Side-chain edits in a nanobody against a Bacillales helix-turn-helix protein

Target, a helix-turn-helix protein from Bacillales (possibly one domain of it): MELVKRNWLAELRNDIGLTQEAVAKMAKIERSTYTKAENGYPVRVKTAKSIASVLGVNWTLFFDNNCDLKGQRDVVNHN

Starting nanobody (VHH): QVQLVESGGGLVQAGGSLRLSCAASGNISSIRLVGWYRQTPGSQRELVATITIISNSNAGNTNYVDSVKGRFTISGDNAKNTVYLQMSSLKPEDTAVYYCNLINYYGGYARYDSYWGQGTQVTVSS

Modelled complex:
């Protein structure tokens, strides 16, 4: 059985500055449910919509086998 | 290249109200997530509220942490690229530096970037 982790989800959450627990609480789901979503387990549509609402993304990304959302961590600084 | 400036903080009595503003300037995308966070000394920042903004839509999804639900309202003014946090029924426990975060989404969610403001102090006296 091969799971493909949703690395895009974990990276986005970290770049926003949220813990797994914070996202889960905001989405009204168990932390373990959220952790499984990051680890590539199947998610219910209701769960995908709840998480997507917190993160401001389209919930269909959870079902896109080719999702490649990438963060640009080097924001321009005015040093 | 986005700059965020928080304002509206200050000293207020318990039970009072404040409205925080997060004004964004620079390269603002049509799809973005704006969040308010707060932090006390010695603690990690905690999420307070989020709003998802799509420039060609009047509807934005909002989310709140349970401790502020019913007391705080997050909203946006797309014409001003500004997001507000209306805080009512304030408690001493709400005392913190409040920060806004903006995530720009590009290319149908292919890419994003993240920006933070410098924060505004909210102090609620008993």
């Amino acid at each position: 059985m091969e799971l493909v982790k949703r690395n895009w989800l974990a990276e986005l959450r970290n770049d926003i500055g949220l813990t797994q627990e914070a996202v889960a609480k905001m989405a009204k789901i168990e932390r373990s449910t959220y952790t499984k979503a990051e680890n590539g387990y199947p998610v219910r549509v209701k769960t995908a919509k709840s998480i997507a609402s917190v993160l401001g993304v389209n919930w269909t990304l959870f079902f896109d086998n080719n999702c490649d959302l990438k963060g640009q961590r080097d924001v321009v600084n005015h040093n | 290249q986005v700059q965020l400036v928080e304002s509206g903080g200050g000293l207020v009595q318990a039970g009072g109200s404040l409205r925080l503003s997060c004004a964004a300037s620079g390269n603002i995308s049509s799809i973005r997530l704006v969040g308010w966070y707060r932090q006390t000394p010695g603690s990690q920042r905690e999420l307070v509220a989020t709003i998802t903004i799509i420039s060609n839509s009047n509807a934005g999804n909002t989310n709140y942490v349970d401790s502020v639900k019913g007391r705080f309202t997050i909203s946006g003014d797309n014409a001003k690229n500004t997001v507000y946090l209306q805080m009512s029924s304030l408690k001493p426990e709400d005392t913190a530096v409040y920060y806004c975060n903006l995530i720009n989404y590009y290319g149908g969610y292919a890419r994003y970037d993240s920006y933070w403001g410098q924060g505004t102090q909210v102090t609620v006296s008993s």

Residues are numbered sequentially along each chain, without an antibody scheme. The site includes target Leu12, Asp15 and Ile16 on one helix, and Leu55 to Asn58, where another helix runs into a loop. The nanobody initially meets it through all three CDRs and several framework residues. All structures and effects come from computational prediction, and none is measured. Each variant is compared with its parent, the best design up to that point.

Variant 1, p.Thr50Val/p.Tyr105Leu/p.Tyr112Thr, makes the modelled interaction much weaker. In the parent's CDR3, Tyr105 rests against target Leu12, Gly56 and Val57 and hydrogen-bonds to the Leu55 backbone. Binder Tyr112 contacts target Leu12 and Asp15, with hydrogen bonds to Asp15 and the Glu11 and Leu12 backbone, while Thr50 in CDR2 only grazes target Val54. The variant has no reliable pose. Removing two aromatic rings is a plausible cause, but the edits cannot be separated.

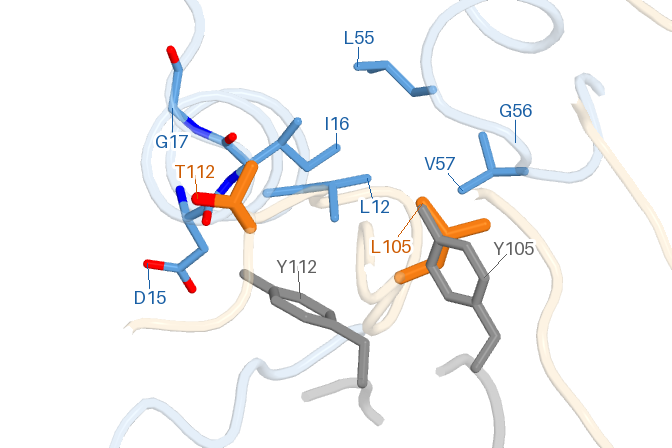
Binder p.Tyr112Thr and p.Tyr105Leu on the parent's pose near target Leu12, Asp15 and Gly56, with old side chains gray, new ones orange and target residues blue. In every panel, a dashed line is a polar contact in that particular model; the description keeps to bonds found in a majority of the models.

With p.Ala110Pro, variant 2, predicted affinity falls. The original CDR3 alanine hardly reaches target Leu69 and Lys70, and the proline variant cannot be placed with confidence. Such marginal contacts explain little, though proline may restrict this loop unfavorably.

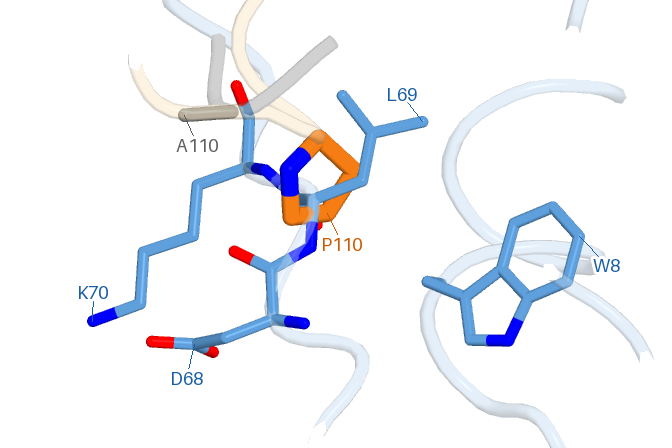
Binder p.Ala110Pro on the parent's pose near target Trp8, Leu69 and Lys70.

Variant 3 carries p.Tyr112Phe/p.Asp113Pro, and the modelled interaction gets weaker. Phenylalanine lacks the hydroxyl that binder Tyr112 can offer the target helix around Asp15. Its CDR3 neighbor Asp113 has no lasting target contact, but proline there could reshape the backbone. The resulting pose is uncertain, and either edit may be responsible.

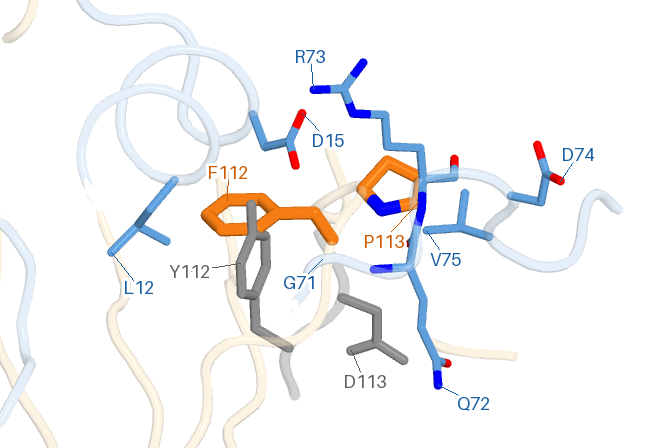
Binder p.Tyr112Phe/p.Asp113Pro on the parent's pose near target Leu12, Asp15 and Asp74.

For variant 4, p.Thr50Gly, predicted affinity falls steeply. No dependable pose emerges, and the faint contact between binder Thr50 and target Val54 does not account for so large an effect. Threonine may instead support the nanobody's own strand, which glycine would make more flexible.

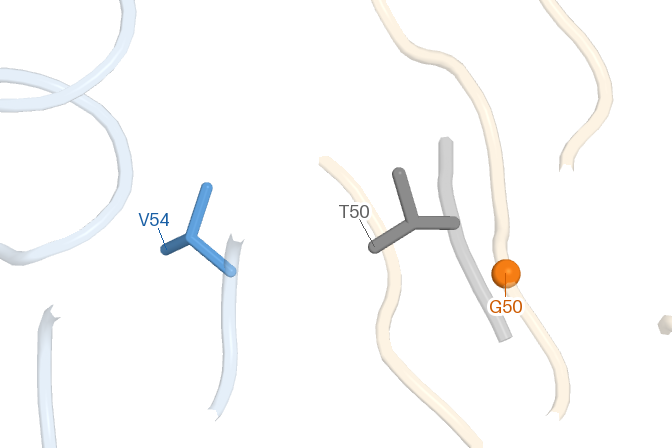
Binder p.Thr50Gly beside target Val54.

The pair p.Tyr105His/p.Tyr109Trp, variant 5, weakens the modelled interaction. Tyr109 in the parent's CDR3 lies against target Val57, Asn58 and Leu61, next to the patch covered by binder Tyr105. One ring becomes smaller and more polar and the other bulkier. With the pose unresolved, neither change can be singled out.

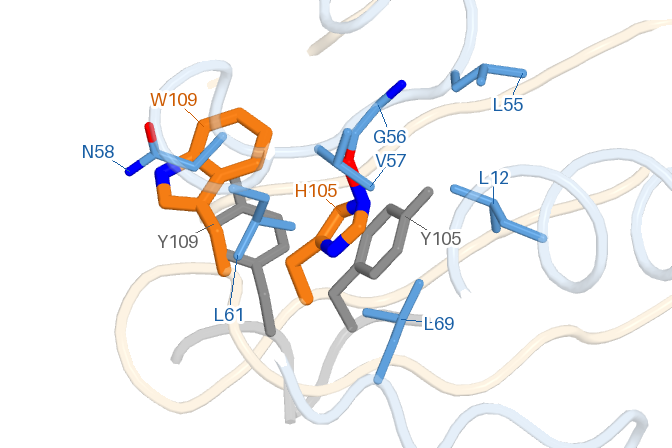
Binder p.Tyr105His/p.Tyr109Trp with target Leu12, Val57, Asn58 and Leu61.

Variant 6, p.Tyr105Lys, lowers predicted affinity sharply. A flexible, charged side chain replaces the ring that covers target Leu12, Gly56 and Val57, and the complex no longer has a credible pose. This single edit suggests that the largely nonpolar patch is poorly suited to a charge and benefits from tyrosine's flat surface.

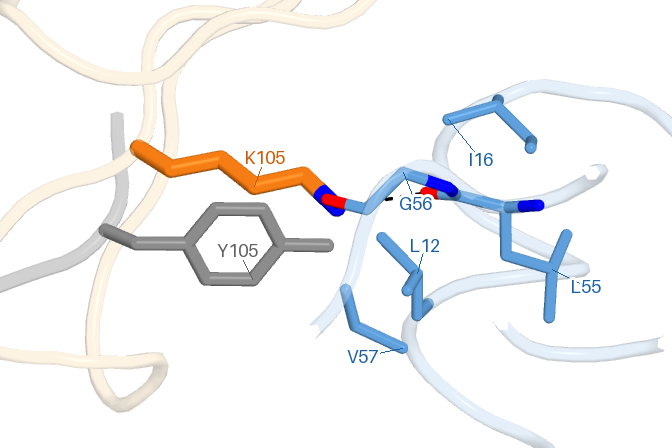
Binder p.Tyr105Lys with target Leu12, Leu55, Gly56 and Val57.

In variant 7, p.Tyr105Trp/p.Tyr112Asn, the modelled interaction gets weaker. Binder position 105 stays aromatic but grows, while position 112 keeps hydrogen-bonding groups but loses the ring that lies on target Leu12 and Asp15. Poor fit at either position could be responsible, and the pose is too uncertain to tell.

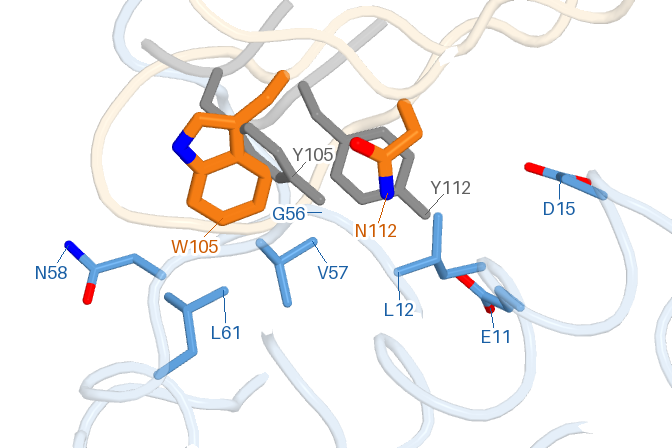
Binder p.Tyr105Trp/p.Tyr112Asn with target Glu11, Leu12, Asp15 and Val57.

Variant 8 combines p.Thr52Val/p.Gly108Tyr/p.Ala110Pro, and predicted affinity rises. Val52 in CDR2 keeps the threonine's contact with target Gly56. In CDR3, Tyr108 brushes target Leu61 and Arg73 where glycine had no stable contact, and Pro110 settles against target Trp8, a pairing of rings common in proteins.

The pose also shifts. Leu33 in CDR1 trades target Gly56 for Ile16, and the hydrogen bond to the target Ser53 backbone passes from framework Asn63 to Asn61. Binder Asp66 gains a salt bridge with target Lys25, while binder Tyr37 leaves target Leu18. Because Pro110 alone was unfavorable, its effect appears to depend on the accompanying edits. All three are carried into the new parent.

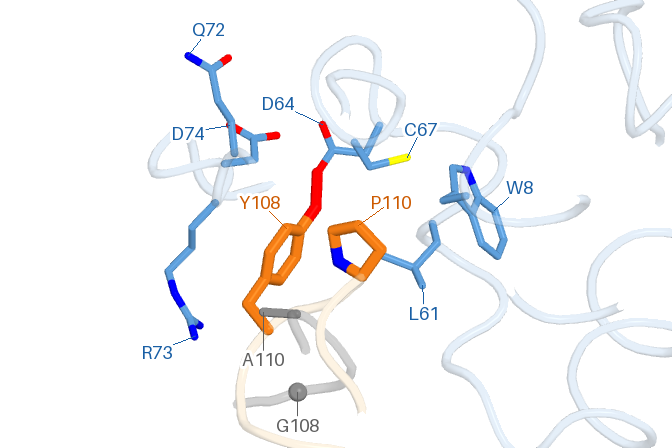
Binder p.Gly108Tyr and p.Ala110Pro near target Trp8, Leu61 and Arg73, with the earlier binder laid onto the variant's pose.

Variant 9, p.Tyr108Asn, leaves predicted affinity essentially unchanged. The tyrosine's light contacts with target Leu61 and Arg73 disappear, and asparagine forms no persistent ones. The ring therefore seems to contribute little in this parent, which is retained.

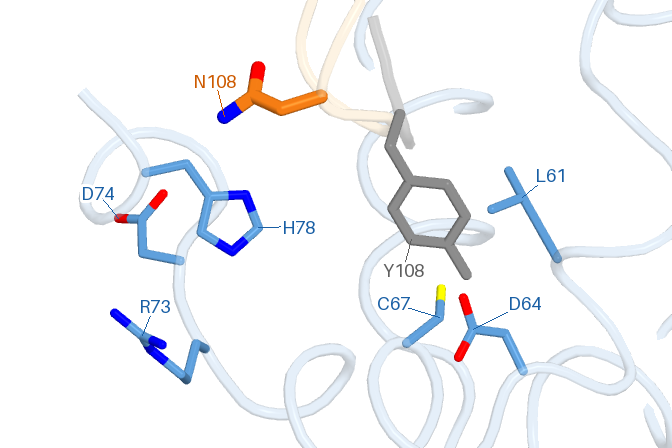
Binder p.Tyr108Asn near target Leu61 and Arg73.

With p.Leu33Ile/p.Ile103Val/p.Tyr105Gln, variant 10, the modelled interaction gets far weaker. In the parent, Leu33 touches target Ile16 and Leu55, and Ile103 in CDR3 also meets Ile16. The edits alter branching at the first position, shorten the second and put a polar amide in place of binder Tyr105. No trustworthy pose results. Poorer coverage of the nonpolar surface is a likely reason, though each edit's share is unknown.

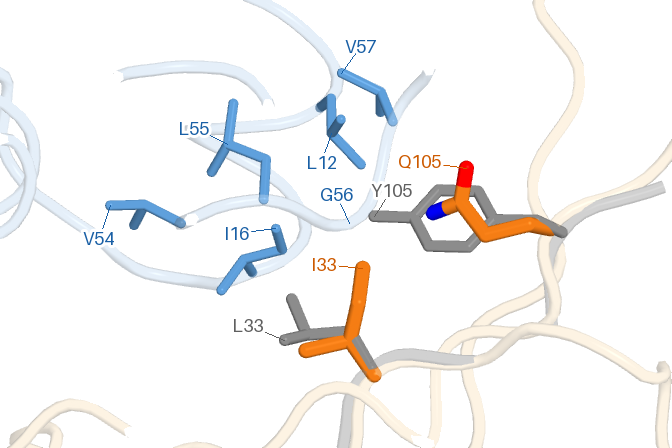
Binder p.Tyr105Gln and p.Leu33Ile on the parent's pose near target Leu12, Ile16 and Leu55.

Variant 11, p.Ile31Thr/p.Tyr109Gly, raises predicted affinity substantially. CDR1 position 31 only skims target Gly56, before and after. Binder position 109 gives up its packing against target Val57 and Leu61, keeping a trace of contact with Leu61, and framework Leu47 loses target Met26. Meanwhile binder Tyr108 gains contact with target Asn58, including a hydrogen bond between their backbones. Glycine may give CDR3 the room or flexibility to make that bond, although its effect is not isolated. Both edits pass into the parent.

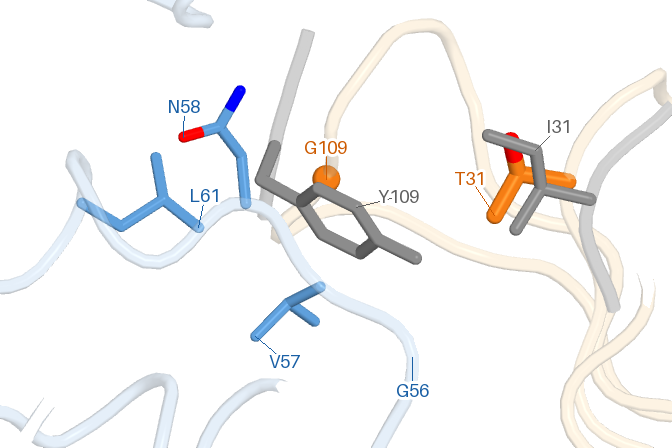
Binder p.Ile31Thr/p.Tyr109Gly with target Gly56, Val57, Asn58 and Leu61.

For p.Leu33Pro/p.Arg111Gly, variant 12, predicted affinity drops markedly. Proline replaces the leucine lying on target Ile16 and Leu55, and glycine removes a CDR3 arginine that contacts target Asp74 and forms a salt bridge with it. The variant's placement is unreliable. Lost side-chain interactions or altered loop geometry at either position could explain the decline.

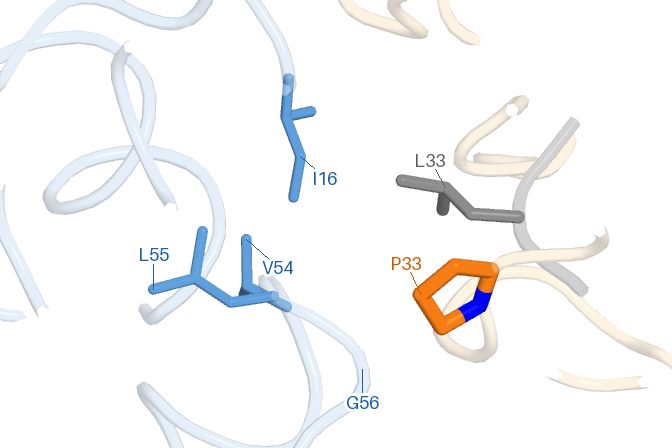
Binder p.Leu33Pro near target Ile16 and Leu55.

The single edit p.Ile103Phe, variant 13, makes the modelled interaction stronger. In this parent, Ile103 scarcely reaches target Leu12 and Ile16, whereas phenylalanine packs against both and against Asp15. The larger ring probably fills space along the helix that isoleucine leaves open. This variant becomes the parent.

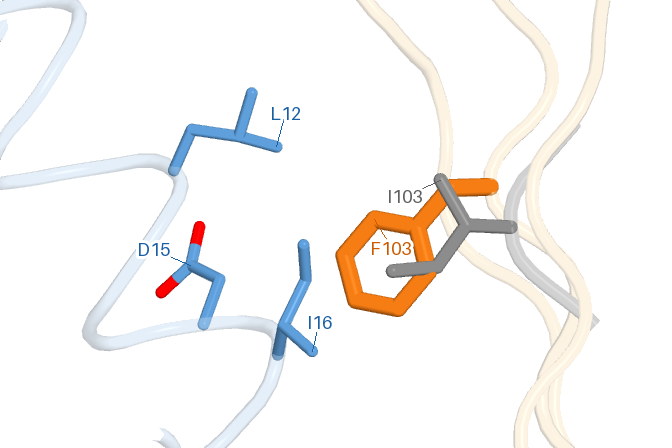
Binder p.Ile103Phe with target Leu12, Asp15 and Ile16.

In variant 14, p.Tyr105Trp/p.Tyr108Val, predicted affinity falls. Tryptophan still covers target Leu12, Gly56 and Val57, but its hydrogen bond goes to the backbone of Gly56 instead of Leu55. Binder Val108 makes only glancing contact with target Asn58 and Leu61, and the backbone bond to Asn58 is gone. Valine's branching may disfavor the required loop shape, but the change at 105 could also be costly.

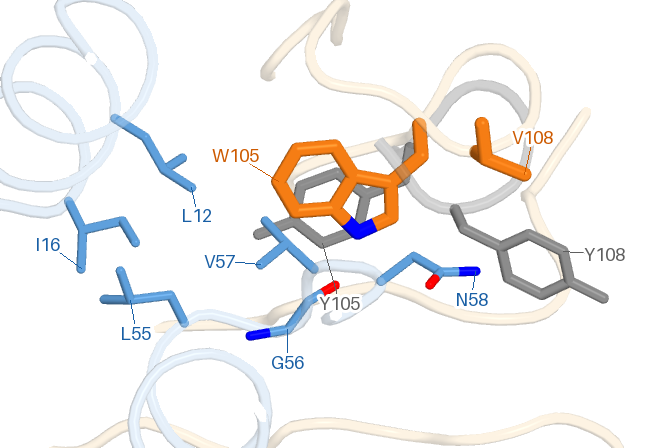
Binder p.Tyr105Trp/p.Tyr108Val with target Leu12, Leu55, Gly56 and Asn58.

Variant 15, p.Leu33His/p.Tyr108Gly/p.Arg111His, weakens the modelled interaction greatly. Binder His33 still meets target Ile16 and Leu55, and Gly108 keeps the backbone bond to target Asn58 while losing the packing against it. Binder His111 contacts and hydrogen-bonds to target Gln72, where the arginine in this parent only grazes Asp74. These modest changes do not readily explain the size of the loss. A polar histidine against two nonpolar side chains is one possible cause.

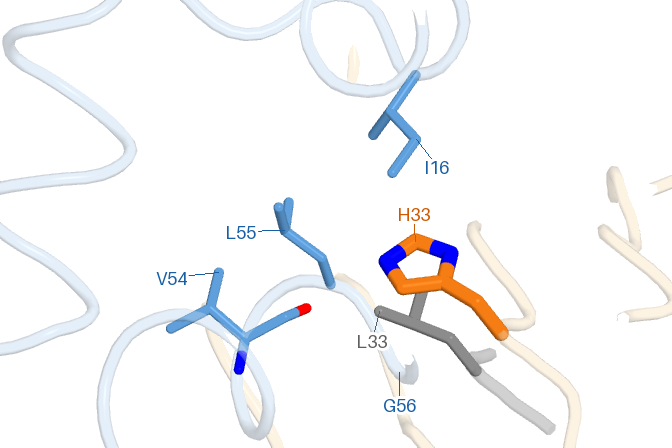
Binder p.Leu33His with target Ile16 and Leu55.

With p.Tyr112Phe alone, variant 16, predicted affinity declines. The ring stays against target Leu12 and Asp15, but the hydrogen bond to Asp15 is lost, and binder Phe103 slips out of contact with target Leu12. Since only a hydroxyl is removed, that group probably both engages the aspartate and helps position CDR3.

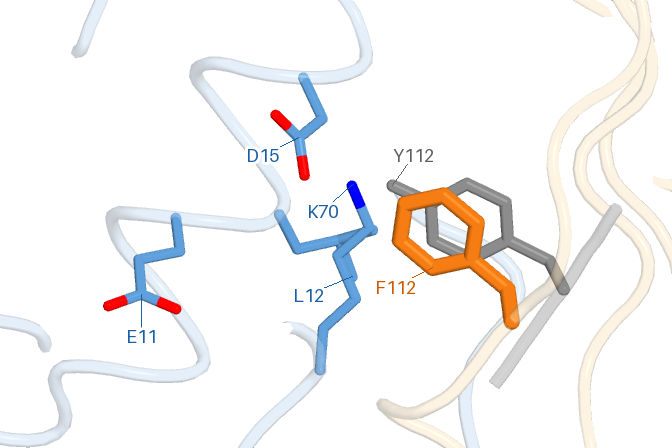
Binder p.Tyr112Phe with target Leu12 and Asp15.

Variant 17, p.Pro110Phe, leaves the modelled interaction about as strong as before. The parent's proline sits against target Trp8, Leu61 and Cys67. Phenylalanine keeps the first two, exchanges Cys67 for Leu69 and Arg73, and adds a hydrogen bond to Arg73 involving the backbone. Binder Tyr105, Tyr108 and Tyr112 also pick up target Leu55, Leu61 and Val75, respectively. The added contacts bring no clear predicted gain, perhaps because proline's rigidity is worth as much, and the parent is kept.

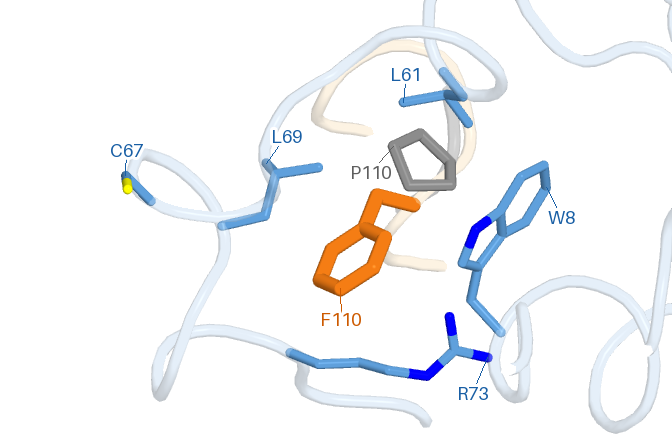
Binder p.Pro110Phe with target Trp8, Leu61, Cys67, Leu69 and Arg73.

The best design overall is variant 13, carrying p.Ile31Thr/p.Thr52Val/p.Ile103Phe/p.Gly108Tyr/p.Tyr109Gly/p.Ala110Pro. Its interface is modelled with confidence, and its predicted affinity is far above that of the starting nanobody.

Final sequence: QVQLVESGGGLVQAGGSLRLSCAASGNISSTRLVGWYRQTPGSQRELVATIVIISNSNAGNTNYVDSVKGRFTISGDNAKNTVYLQMSSLKPEDTAVYYCNLFNYYGYGPRYDSYWGQGTQVTVSS

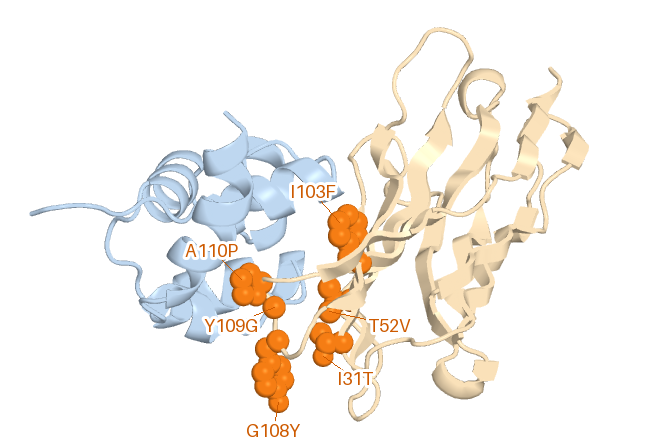
The whole final complex, with the target pale blue, the binder pale orange and side chains that differ from the start as orange spheres.

Against this target, the predictions favor an aromatic CDR3 covering the nonpolar surface around target Leu12, Ile16 and Val57. Binder Phe103 supplies bulk along the helix, Tyr105 combines packing with a hydrogen bond to the target Leu55 backbone, and Tyr112 offers both a ring and a hydroxyl to target Asp15. Nearby, they favor a loop whose backbone at 108 can reach target Asn58, as seen with glycine at 109. In that setting, either proline or phenylalanine at 110 suits target Trp8 and Leu61.

Around this core, the favored design keeps nonpolar Leu33 against target Ile16 and Leu55, and Val52 against Gly56. Its framework adds Tyr37 at target Ile16, Leu47 at Leu18, Asn61 at Ser53, Asn63 at Met26 and Asp66 at Lys25, none tested by an edit. Single edits argue against lysine at binder position 105, phenylalanine at 112, glycine at 50, and proline at 110 without supporting changes. Every replacement of binder Leu33 also accompanies a large predicted loss, though always alongside other edits.